Biochemist: The target is the quinol monooxygenase YgiN from Fodinibius, and the binder is an antibody Fv.

Target sequence: MKNSDLVIMTTAEAKPGKQKTVQQALRDVAKAARSQSGCIEYNVFRSAENPAVTVNFERWGSKEERDTFLASEDVKKFASAVSDGFVESPQPVSYEILEEA

Starting design: VH: QVQLVQSGAEVKKPGASVKVSCKASGYTDKYPQDNWVRQAPGQGLEWMGWIKPNNGDTNYAQKVQGRVTMTADTSTSTAYMDLRSLRSDDTAVYYCARRIRDEDHPGKYVWGQGTTVTVSS VL: DIVMTQTPLSLSVTPGQPASISCKSSQSLSKSGGNLFLYWYLQKPGQPPQLLIYKVSERFSGVPDRFSGSGSGTDFTLKISRVEAEDVGIYYCMQDLGGPLTFGQGTKVEIK

A model of the two together, with the target as the first chain:
Amino acid sequence: MKNSDLVIMTTAEAKPGKQKTVQQALRDVAKAARSQSGCIEYNVFRSAENPAVTVNFERWGSKEERDTFLASEDVKKFASAVSDGFVESPQPVSYEILEEA
Amino acid sequence: QVQLVQSGAEVKKPGASVKVSCKASGYTDKYPQDNWVRQAPGQGLEWMGWIKPNNGDTNYAQKVQGRVTMTADTSTSTAYMDLRSLRSDDTAVYYCARRIRDEDHPGKYVWGQGTTVTVSS
Amino acid sequence: DIVMTQTPLSLSVTPGQPASISCKSSQSLSKSGGNLFLYWYLQKPGQPPQLLIYKVSERFSGVPDRFSGSGSGTDFTLKISRVEAEDVGIYYCMQDLGGPLTFGQGTKVEIK
């Protein structure tokens, strides 16, 4: 395989009244992800037009490394902190790199 | 294949600092990760931390947290480990180890030759 | 941190006889996709560690087939079917789940 990096983007929308809680949890889990050796990038963006909407950009060295992080205590803490805080369950979407500098 | 060449042996007094270098050559990794592992005489391997040179992210072992700084210079493909406030029990061989990003062999590492640091009064 | 515990810490083996080294982790190393994060290294005198086994049981290139690894969850084993003089050194298991790397204490293998 020419490029083995796993690229994931996840769009999420916080329920009314849950923005602050969800966004803090997203900051915490992003920091935890970046402490993983397999994590190349993990950034969280908030929509300028609708602050309830966020996008996570993830880049990992492999699916296995991301799966290990997803099973970690840090992700369990994240899941608990955002419990019932999203309008609907966020769905991660895989991407292939088309062009990069 | 990537090769890691470390700086030469150091003799230091307690309270001083040491900075060990690790230069990578041959294979160029787009997103390198460099680990530092030490081994005291007659003892096992002890992980000290890693650095991701491209963005400067680090993760330090709790035992050396506060005394270690890991840096990297991507223009020279060189990683550095700076250990401060040296004590006699910091006497060890210090290894750098670069994680190889290979889908078929996740977690494979290439090791430098080691740098002996002796801390004595 | 995940604690890796090796037993025994020392082995004295008659040439040609088998050797077995146990490694136990304080947390399961089994995740989706299997046991991909357990490694065995040999450190010969005066040398840096060299990879023997990755993914629990896969031999690295050039490693003789007398070396085999097995295990899952928290219990892992390295076996040497017939120990030779060149196998002398200290064997370490290592985990790499993405946090701090941790090593077993090492098992020194010597020839009687």

Where does the antibody sit?

Structural biologist: Every structure and outcome here is predicted, and none is measured. The site centres on the target's stretch from R34 to I40, which includes a loop around S37, and a nearby helix carrying the acidic E64 and E65. Numbering is sequential along each chain. Antibody residues are marked heavy or light, and unmarked residues are the target's.

At the start, heavy Q33, W50, K52 and N59 gather around the loop with light G98. Heavy Y31 lies against I40 and R59. On the helix, heavy R99 pairs with E65, light L36 and F37 cover E64, and light L97 meets T68.

Biochemist: The first step is light G34H, in CDR-L1. What happens?

Structural biologist: Predicted binding is far stronger, and this becomes the running best. The glycine has no steady contact, whereas the histidine rests against E64 and D67 and hydrogen-bonds to D67. Light S32 also gains contact with T68, and heavy R101 with I40. A ring that can donate a hydrogen bond plausibly suits this acidic helix.

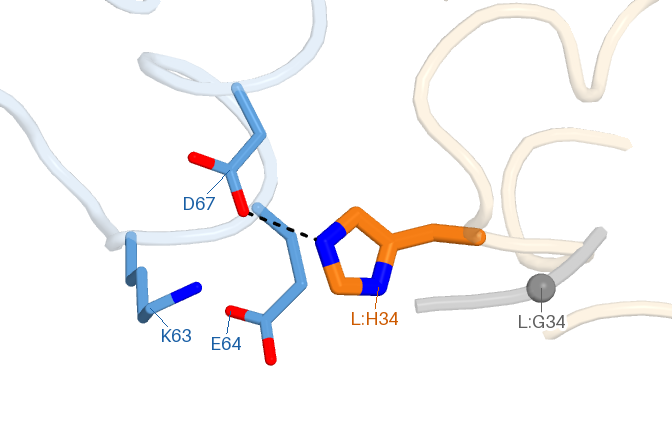
Light G34H beside K63, E64 and D67, with the old side chain gray, the new one orange and target residues blue. Only one of the repeated predictions is pictured each time, with dashes for its possible hydrogen bonds; a bond that most other predictions lack is treated as absent in the text.

Biochemist: With that histidine carried forward, what about light L97M in CDR-L3?

Structural biologist: Predicted affinity falls, so leucine stays. Both side chains lie against T68, but elsewhere light H34 loses its hydrogen bond to D67, light S32 leaves T68, and heavy R101 loses a salt bridge to D5. The cost may therefore be indirect.

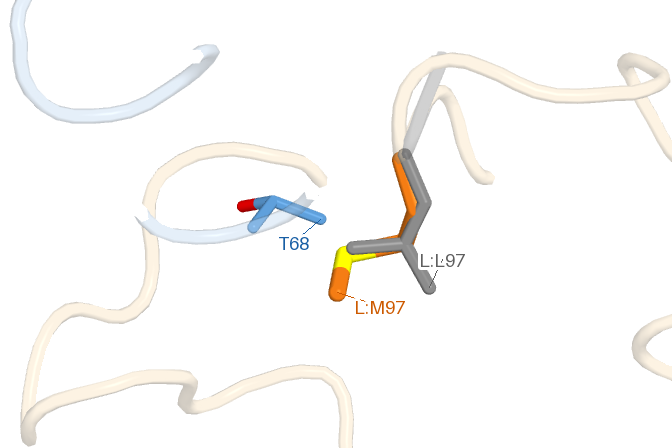
Light L97M beside T68 of the target.

Biochemist: How does heavy N54Y fare, in CDR-H2?

Structural biologist: Predicted affinity rises, and the swap joins the running best. The asparagine has no lasting partner, while tyrosine lies against I40 and hydrogen-bonds to its backbone, although heavy R101 gives up its own contact there. Tyrosine seems to supply both the reach and a surface suited to a hydrophobic neighbour.

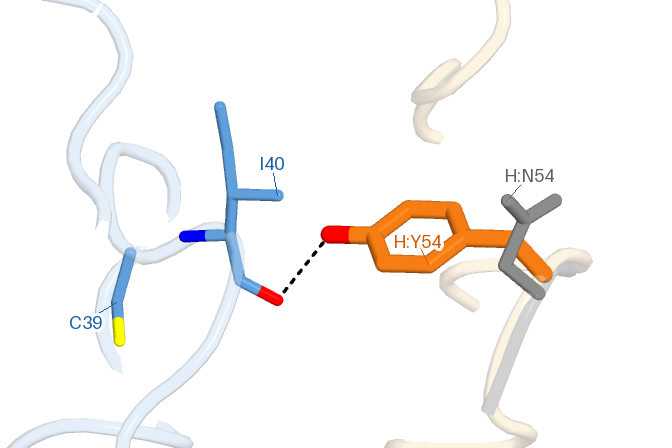
Heavy N54Y with target residues C39 and I40.

Biochemist: And heavy D57N, in the same loop?

Structural biologist: Predicted binding is about the same, and the swap is not kept. Aspartate sits against R34 in a salt bridge, whereas asparagine only grazes it. Heavy K52 also loses its hydrogen bond to the R34 backbone. Those interactions apparently add little net benefit here, perhaps because water competes for them.

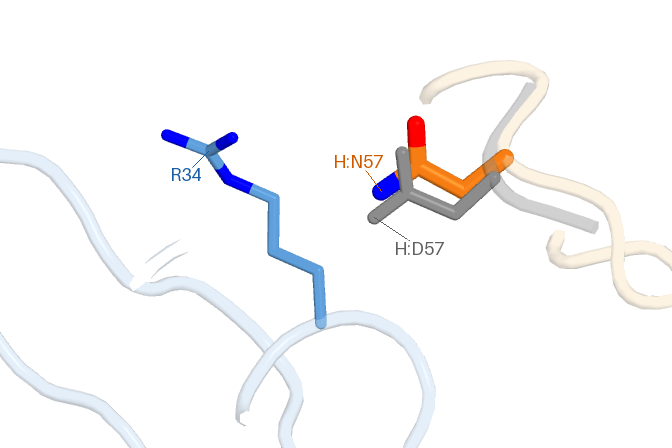
Heavy D57N next to the target's R34.

Biochemist: What does light S32T do in CDR-L1?

Structural biologist: It leaves predicted affinity essentially unchanged, so serine remains. Serine touches D67 and T68, while threonine touches E64 and D67 and hydrogen-bonds to E64. This looks like an even trade along the helix between two small hydroxyl side chains.

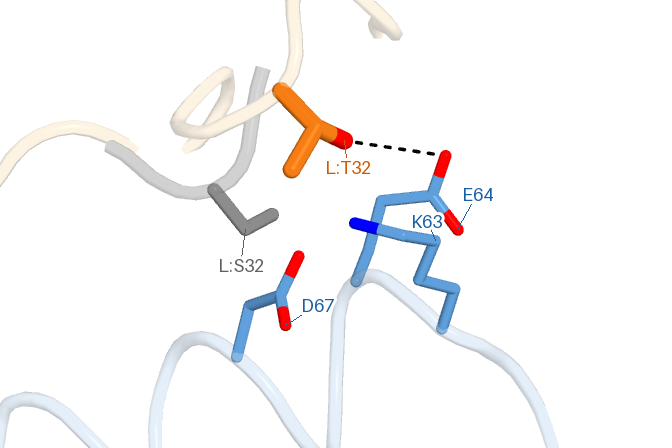
Light S32T near K63, E64 and D67, with the old binder laid onto the new pose.

Biochemist: The next step is heavy Y54R. What comes of it?

Structural biologist: The swap is computed to be unfavorable. Tyrosine's packing and backbone hydrogen bond at I40 both disappear, and arginine finds no stable replacement. Length and hydrogen-bond donors alone seem insufficient at this position.

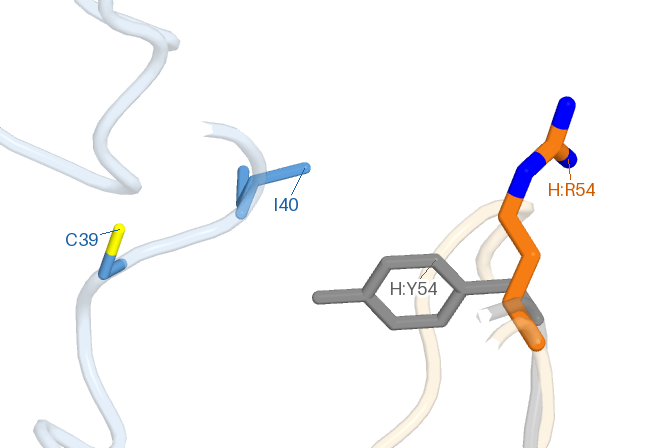
Heavy Y54R with C39 and I40 of the target.

Biochemist: What about two CDR-L1 swaps together, light N35P/F37R?

Structural biologist: Predicted binding is weaker, and neither is kept. Proline brushes E64, where asparagine has no steady contact. Arginine keeps phenylalanine's contact with E64, adds E65, and forms salt bridges with both. Those contacts look attractive and don't explain the result. Proline might strain the loop, or the aromatic ring might be missed, but the pair cannot separate these possibilities.

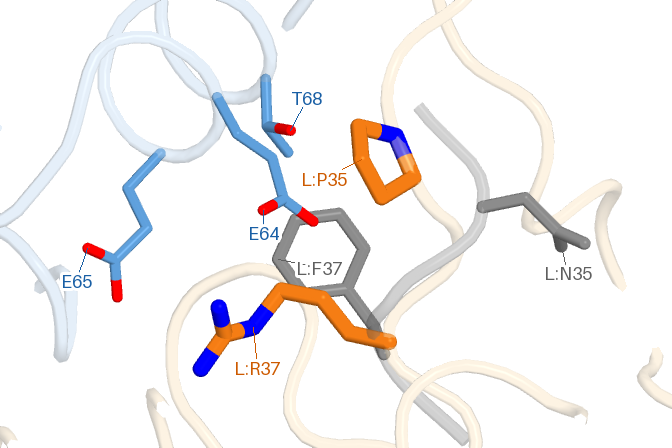
Light N35P/F37R beside target residues E64, E65 and T68.

Biochemist: How does heavy K52A turn out, in CDR-H2?

Structural biologist: Predicted affinity falls sharply. Lysine hydrogen-bonds to the backbone of R34, Q36 and C39 and leans on S37, while alanine holds none of them. The pose shifts, and heavy K30, Y31 and Q33 lose contacts with A101, I40 and S37 respectively. New hydrogen bonds from heavy R99 to the loop and heavy E103 to S4 don't compensate. The lysine's ammonium group probably anchors the pose by gathering several backbone carbonyls.

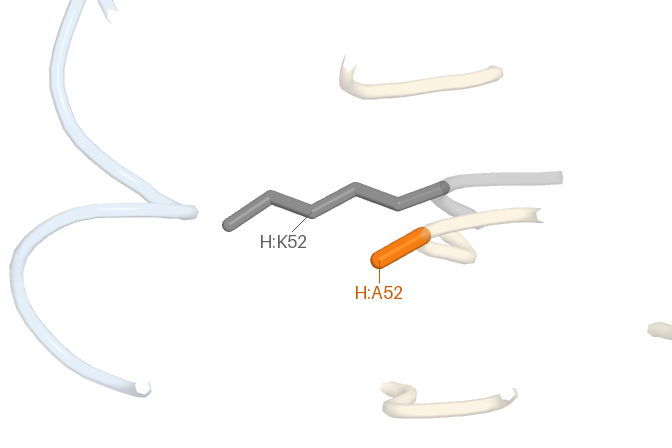
Heavy K52A, with the old binder laid onto the new pose and no target residue near enough to draw.

Biochemist: And heavy R99Y, in CDR-H3?

Structural biologist: That is computed to be unfavorable. Arginine's salt bridge with E65 becomes a hydrogen bond from tyrosine. Heavy R101 also trades its D5 salt bridge for contacts with I40 and the S37 backbone. A neutral hydroxyl is probably a poorer partner for this glutamate than a positive charge.

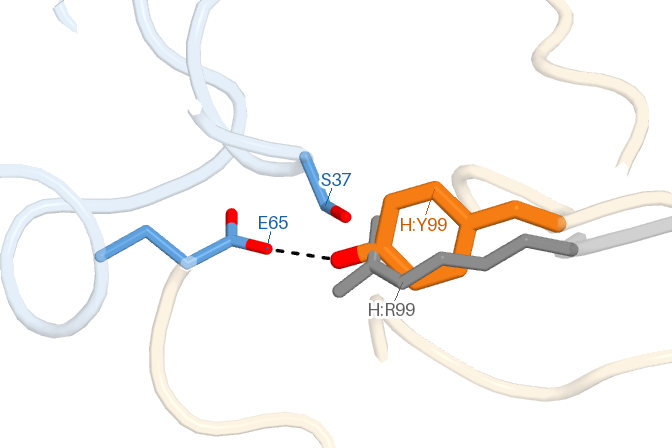
Heavy R99Y with the target's S37 and E65.

Biochemist: What follows from heavy K30L, in CDR-H1?

Structural biologist: Weaker predicted binding. In the running best, lysine hydrogen-bonds to the backbone of A101, at the target's acidic C-terminal end. Leucine only skims M1, and the salt bridge from heavy R101 to D5 is lost. A hydrocarbon side chain presumably has little to offer this polar edge.

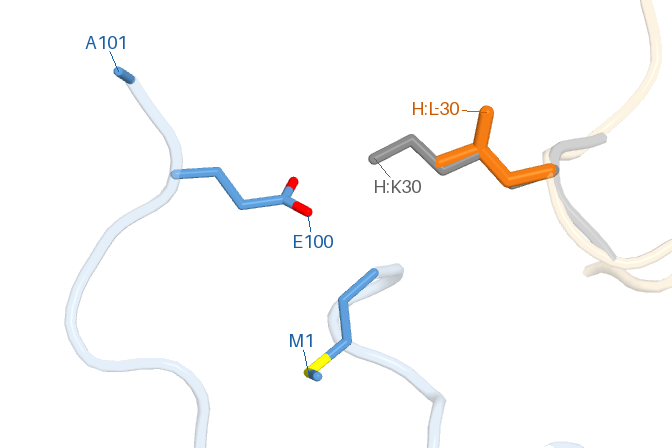
Heavy K30L with target residues M1, E100 and A101.

Biochemist: Back in CDR-L3, what does light L97P do?

Structural biologist: Predicted affinity falls. Leucine's packing against T68 gives way to glancing contacts with Q36 and T68, although heavy R101 gains contact with I40. Proline may be too short to fill the space, and it also restricts the backbone.

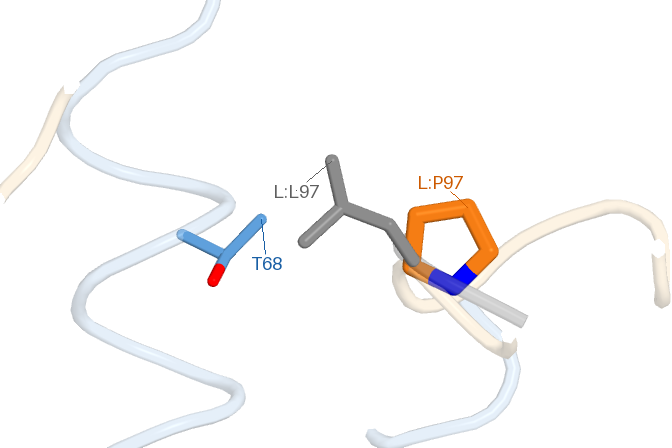
Light L97P near the target's T68.

Biochemist: And light L97K?

Structural biologist: Predicted binding is weaker than for the running best. Lysine still rests on T68, and heavy R101 again picks up I40, so the contacts don't account for the loss. One possibility is the cost of partly burying a charge without a partner.

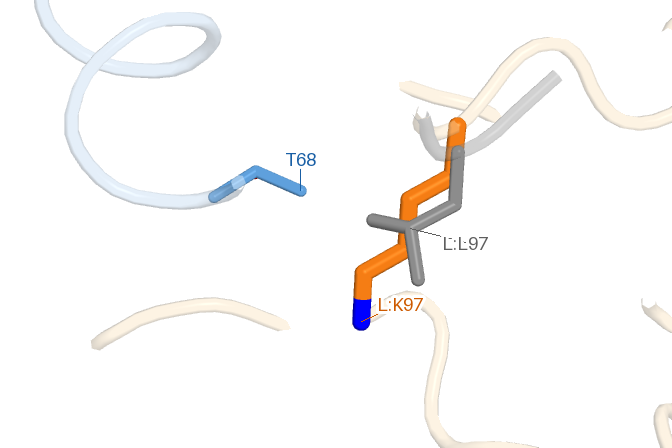
Light L97K alongside target residue T68.

Biochemist: What happens with heavy Y54L?

Structural biologist: It is computed to be unfavorable, and tyrosine stays. Leucine keeps neither the packing nor the backbone hydrogen bond at I40. Asparagine, arginine and leucine all fail to settle there, which suggests that the position rewards tyrosine's combination of ring and hydroxyl.

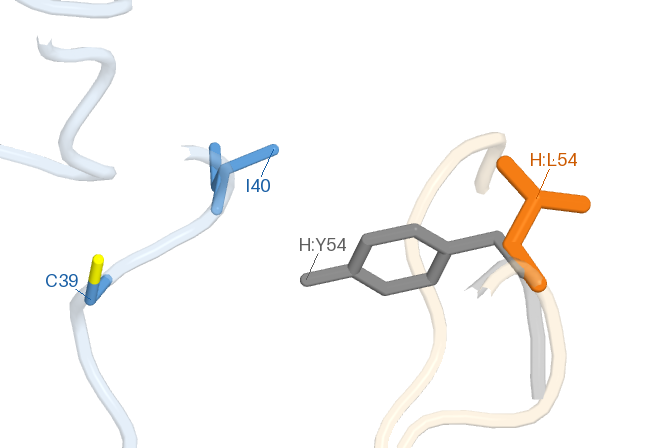
Heavy Y54L with the target's C39 and I40.

Biochemist: How does the CDR-L1 pair light K31V/F37R fare?

Structural biologist: Predicted affinity falls. Neither lysine nor valine at light 31 has a steady target contact. Arginine lies against E64 as phenylalanine does and adds a salt bridge to E65, so the contacts leave the decline unexplained. Either swap could be responsible.

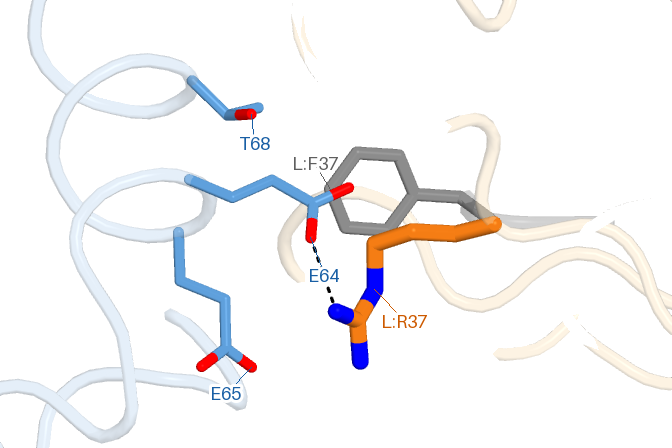
Light F37R with target residues E64, E65 and T68.

Biochemist: What about heavy W50L, in CDR-H2?

Structural biologist: Predicted binding weakens. Tryptophan spans S35, Q36 and S37, while leucine reaches only S37. Heavy Q33 and R99 gain hydrogen bonds to the S37 backbone and heavy N59 settles against S35, but these apparently cannot replace a broad, flat ring over the loop.

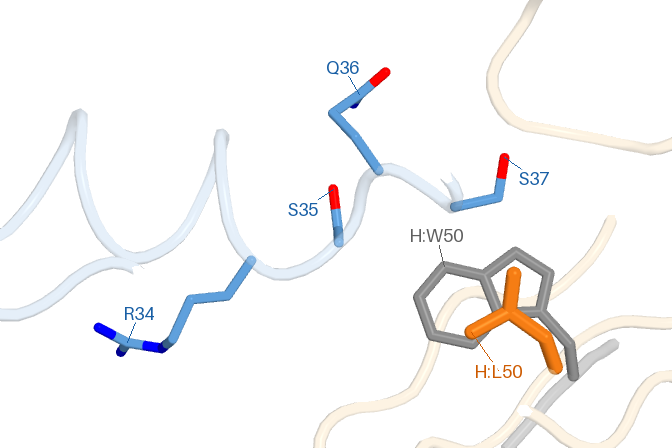
Heavy W50L beside R34, S35, Q36 and S37 of the target.

Biochemist: The next step is heavy G107V/light L97M, in the two CDR3 loops. What is the result?

Structural biologist: Predicted binding is stronger, and both swaps enter the running best. Valine just reaches E65, where glycine has no steady contact, and methionine lies on T68 as leucine does. Heavy R101 leaves D5 to sit against G61 and pair with E65, while heavy R99 gains a hydrogen bond to the S37 backbone.

The benefit may come from this rearrangement of CDR-H3. Light L97M alone is computed to be unfavorable in an earlier design, but valine is never tried alone, so the credit belongs to the pair.

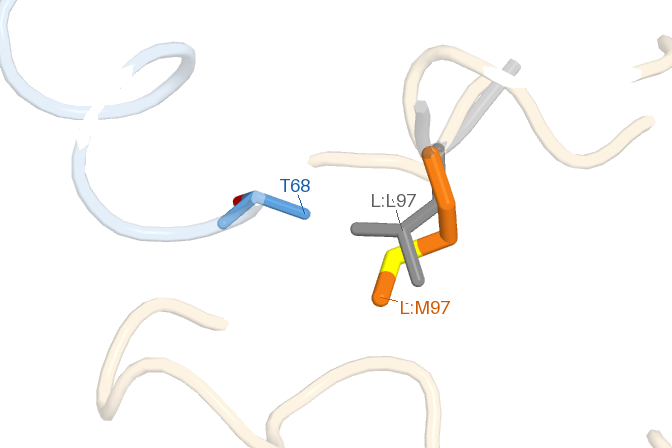
Light L97M with target residue T68.

Biochemist: From there, what does heavy D57N/light F37R do?

Structural biologist: Predicted affinity falls, and the running best stands. Asparagine loosens aspartate's contact with R34, and arginine exchanges phenylalanine's packing on E64 for a salt bridge with E65. Heavy W50 and R99 lose hydrogen bonds to S37, and heavy K52 moves a backbone hydrogen bond from R34 to S37. Heavy R101 regains D5, and light N35 meets E64. The disturbed grip on the loop may be the cost, though neither swap is isolated in this design.

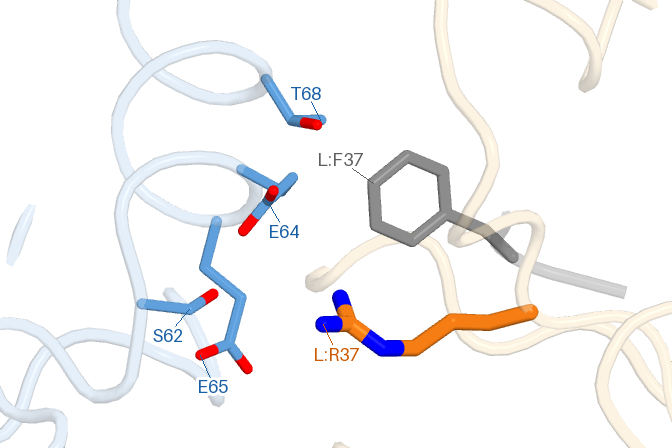
Light F37R near the target's S62, E64, E65 and T68.

Biochemist: Which design is best overall?

Structural biologist: The one carrying heavy N54Y/G107V and light G34H/L97M. Its predicted binding is far stronger than the starting design's, and its interface is modelled with confidence.

Final design: VH: QVQLVQSGAEVKKPGASVKVSCKASGYTDKYPQDNWVRQAPGQGLEWMGWIKPYNGDTNYAQKVQGRVTMTADTSTSTAYMDLRSLRSDDTAVYYCARRIRDEDHPVKYVWGQGTTVTVSS VL: DIVMTQTPLSLSVTPGQPASISCKSSQSLSKSGHNLFLYWYLQKPGQPPQLLIYKVSERFSGVPDRFSGSGSGTDFTLKISRVEAEDVGIYYCMQDMGGPLTFGQGTKVEIK

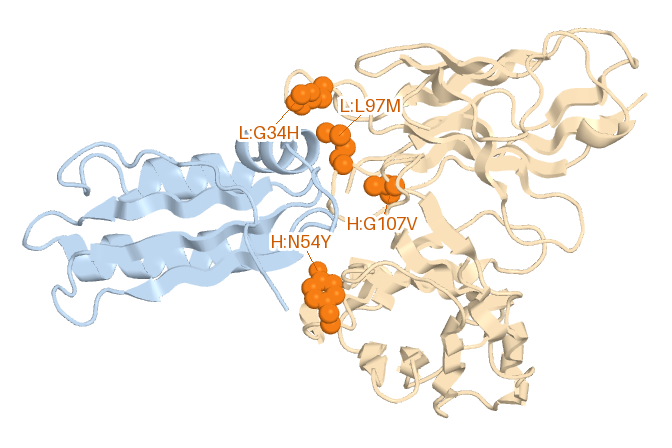
The whole final complex, with the target pale blue, the binder pale orange and side chains that differ from the start as orange spheres.

Biochemist: So what does this target want from a binder?

Structural biologist: Around the S37 loop, the predictions favor backbone hydrogen bonds and aromatic cover. That means lysine at heavy 52 above all, tryptophan at heavy 50, and tyrosine at heavy 54 to reach I40. At the target's C-terminus, they prefer lysine to leucine at heavy 30.

On the acidic helix, they favor histidine at light 34 for E64 and D67, and arginine at heavy 99 for E65. Against T68, light 97 does best with a sizeable nonpolar side chain: leucine, or methionine when paired with valine at heavy 107. The conservative swaps heavy D57N and light S32T each make little difference alone.

The predictions discourage shrinking the residues that hold the loop and putting proline or lysine at light 97. They also give no support to adding positive charge simply because the helix is acidic. Every design with light F37R gains a salt bridge there yet has weaker predicted binding, although that swap always comes with another.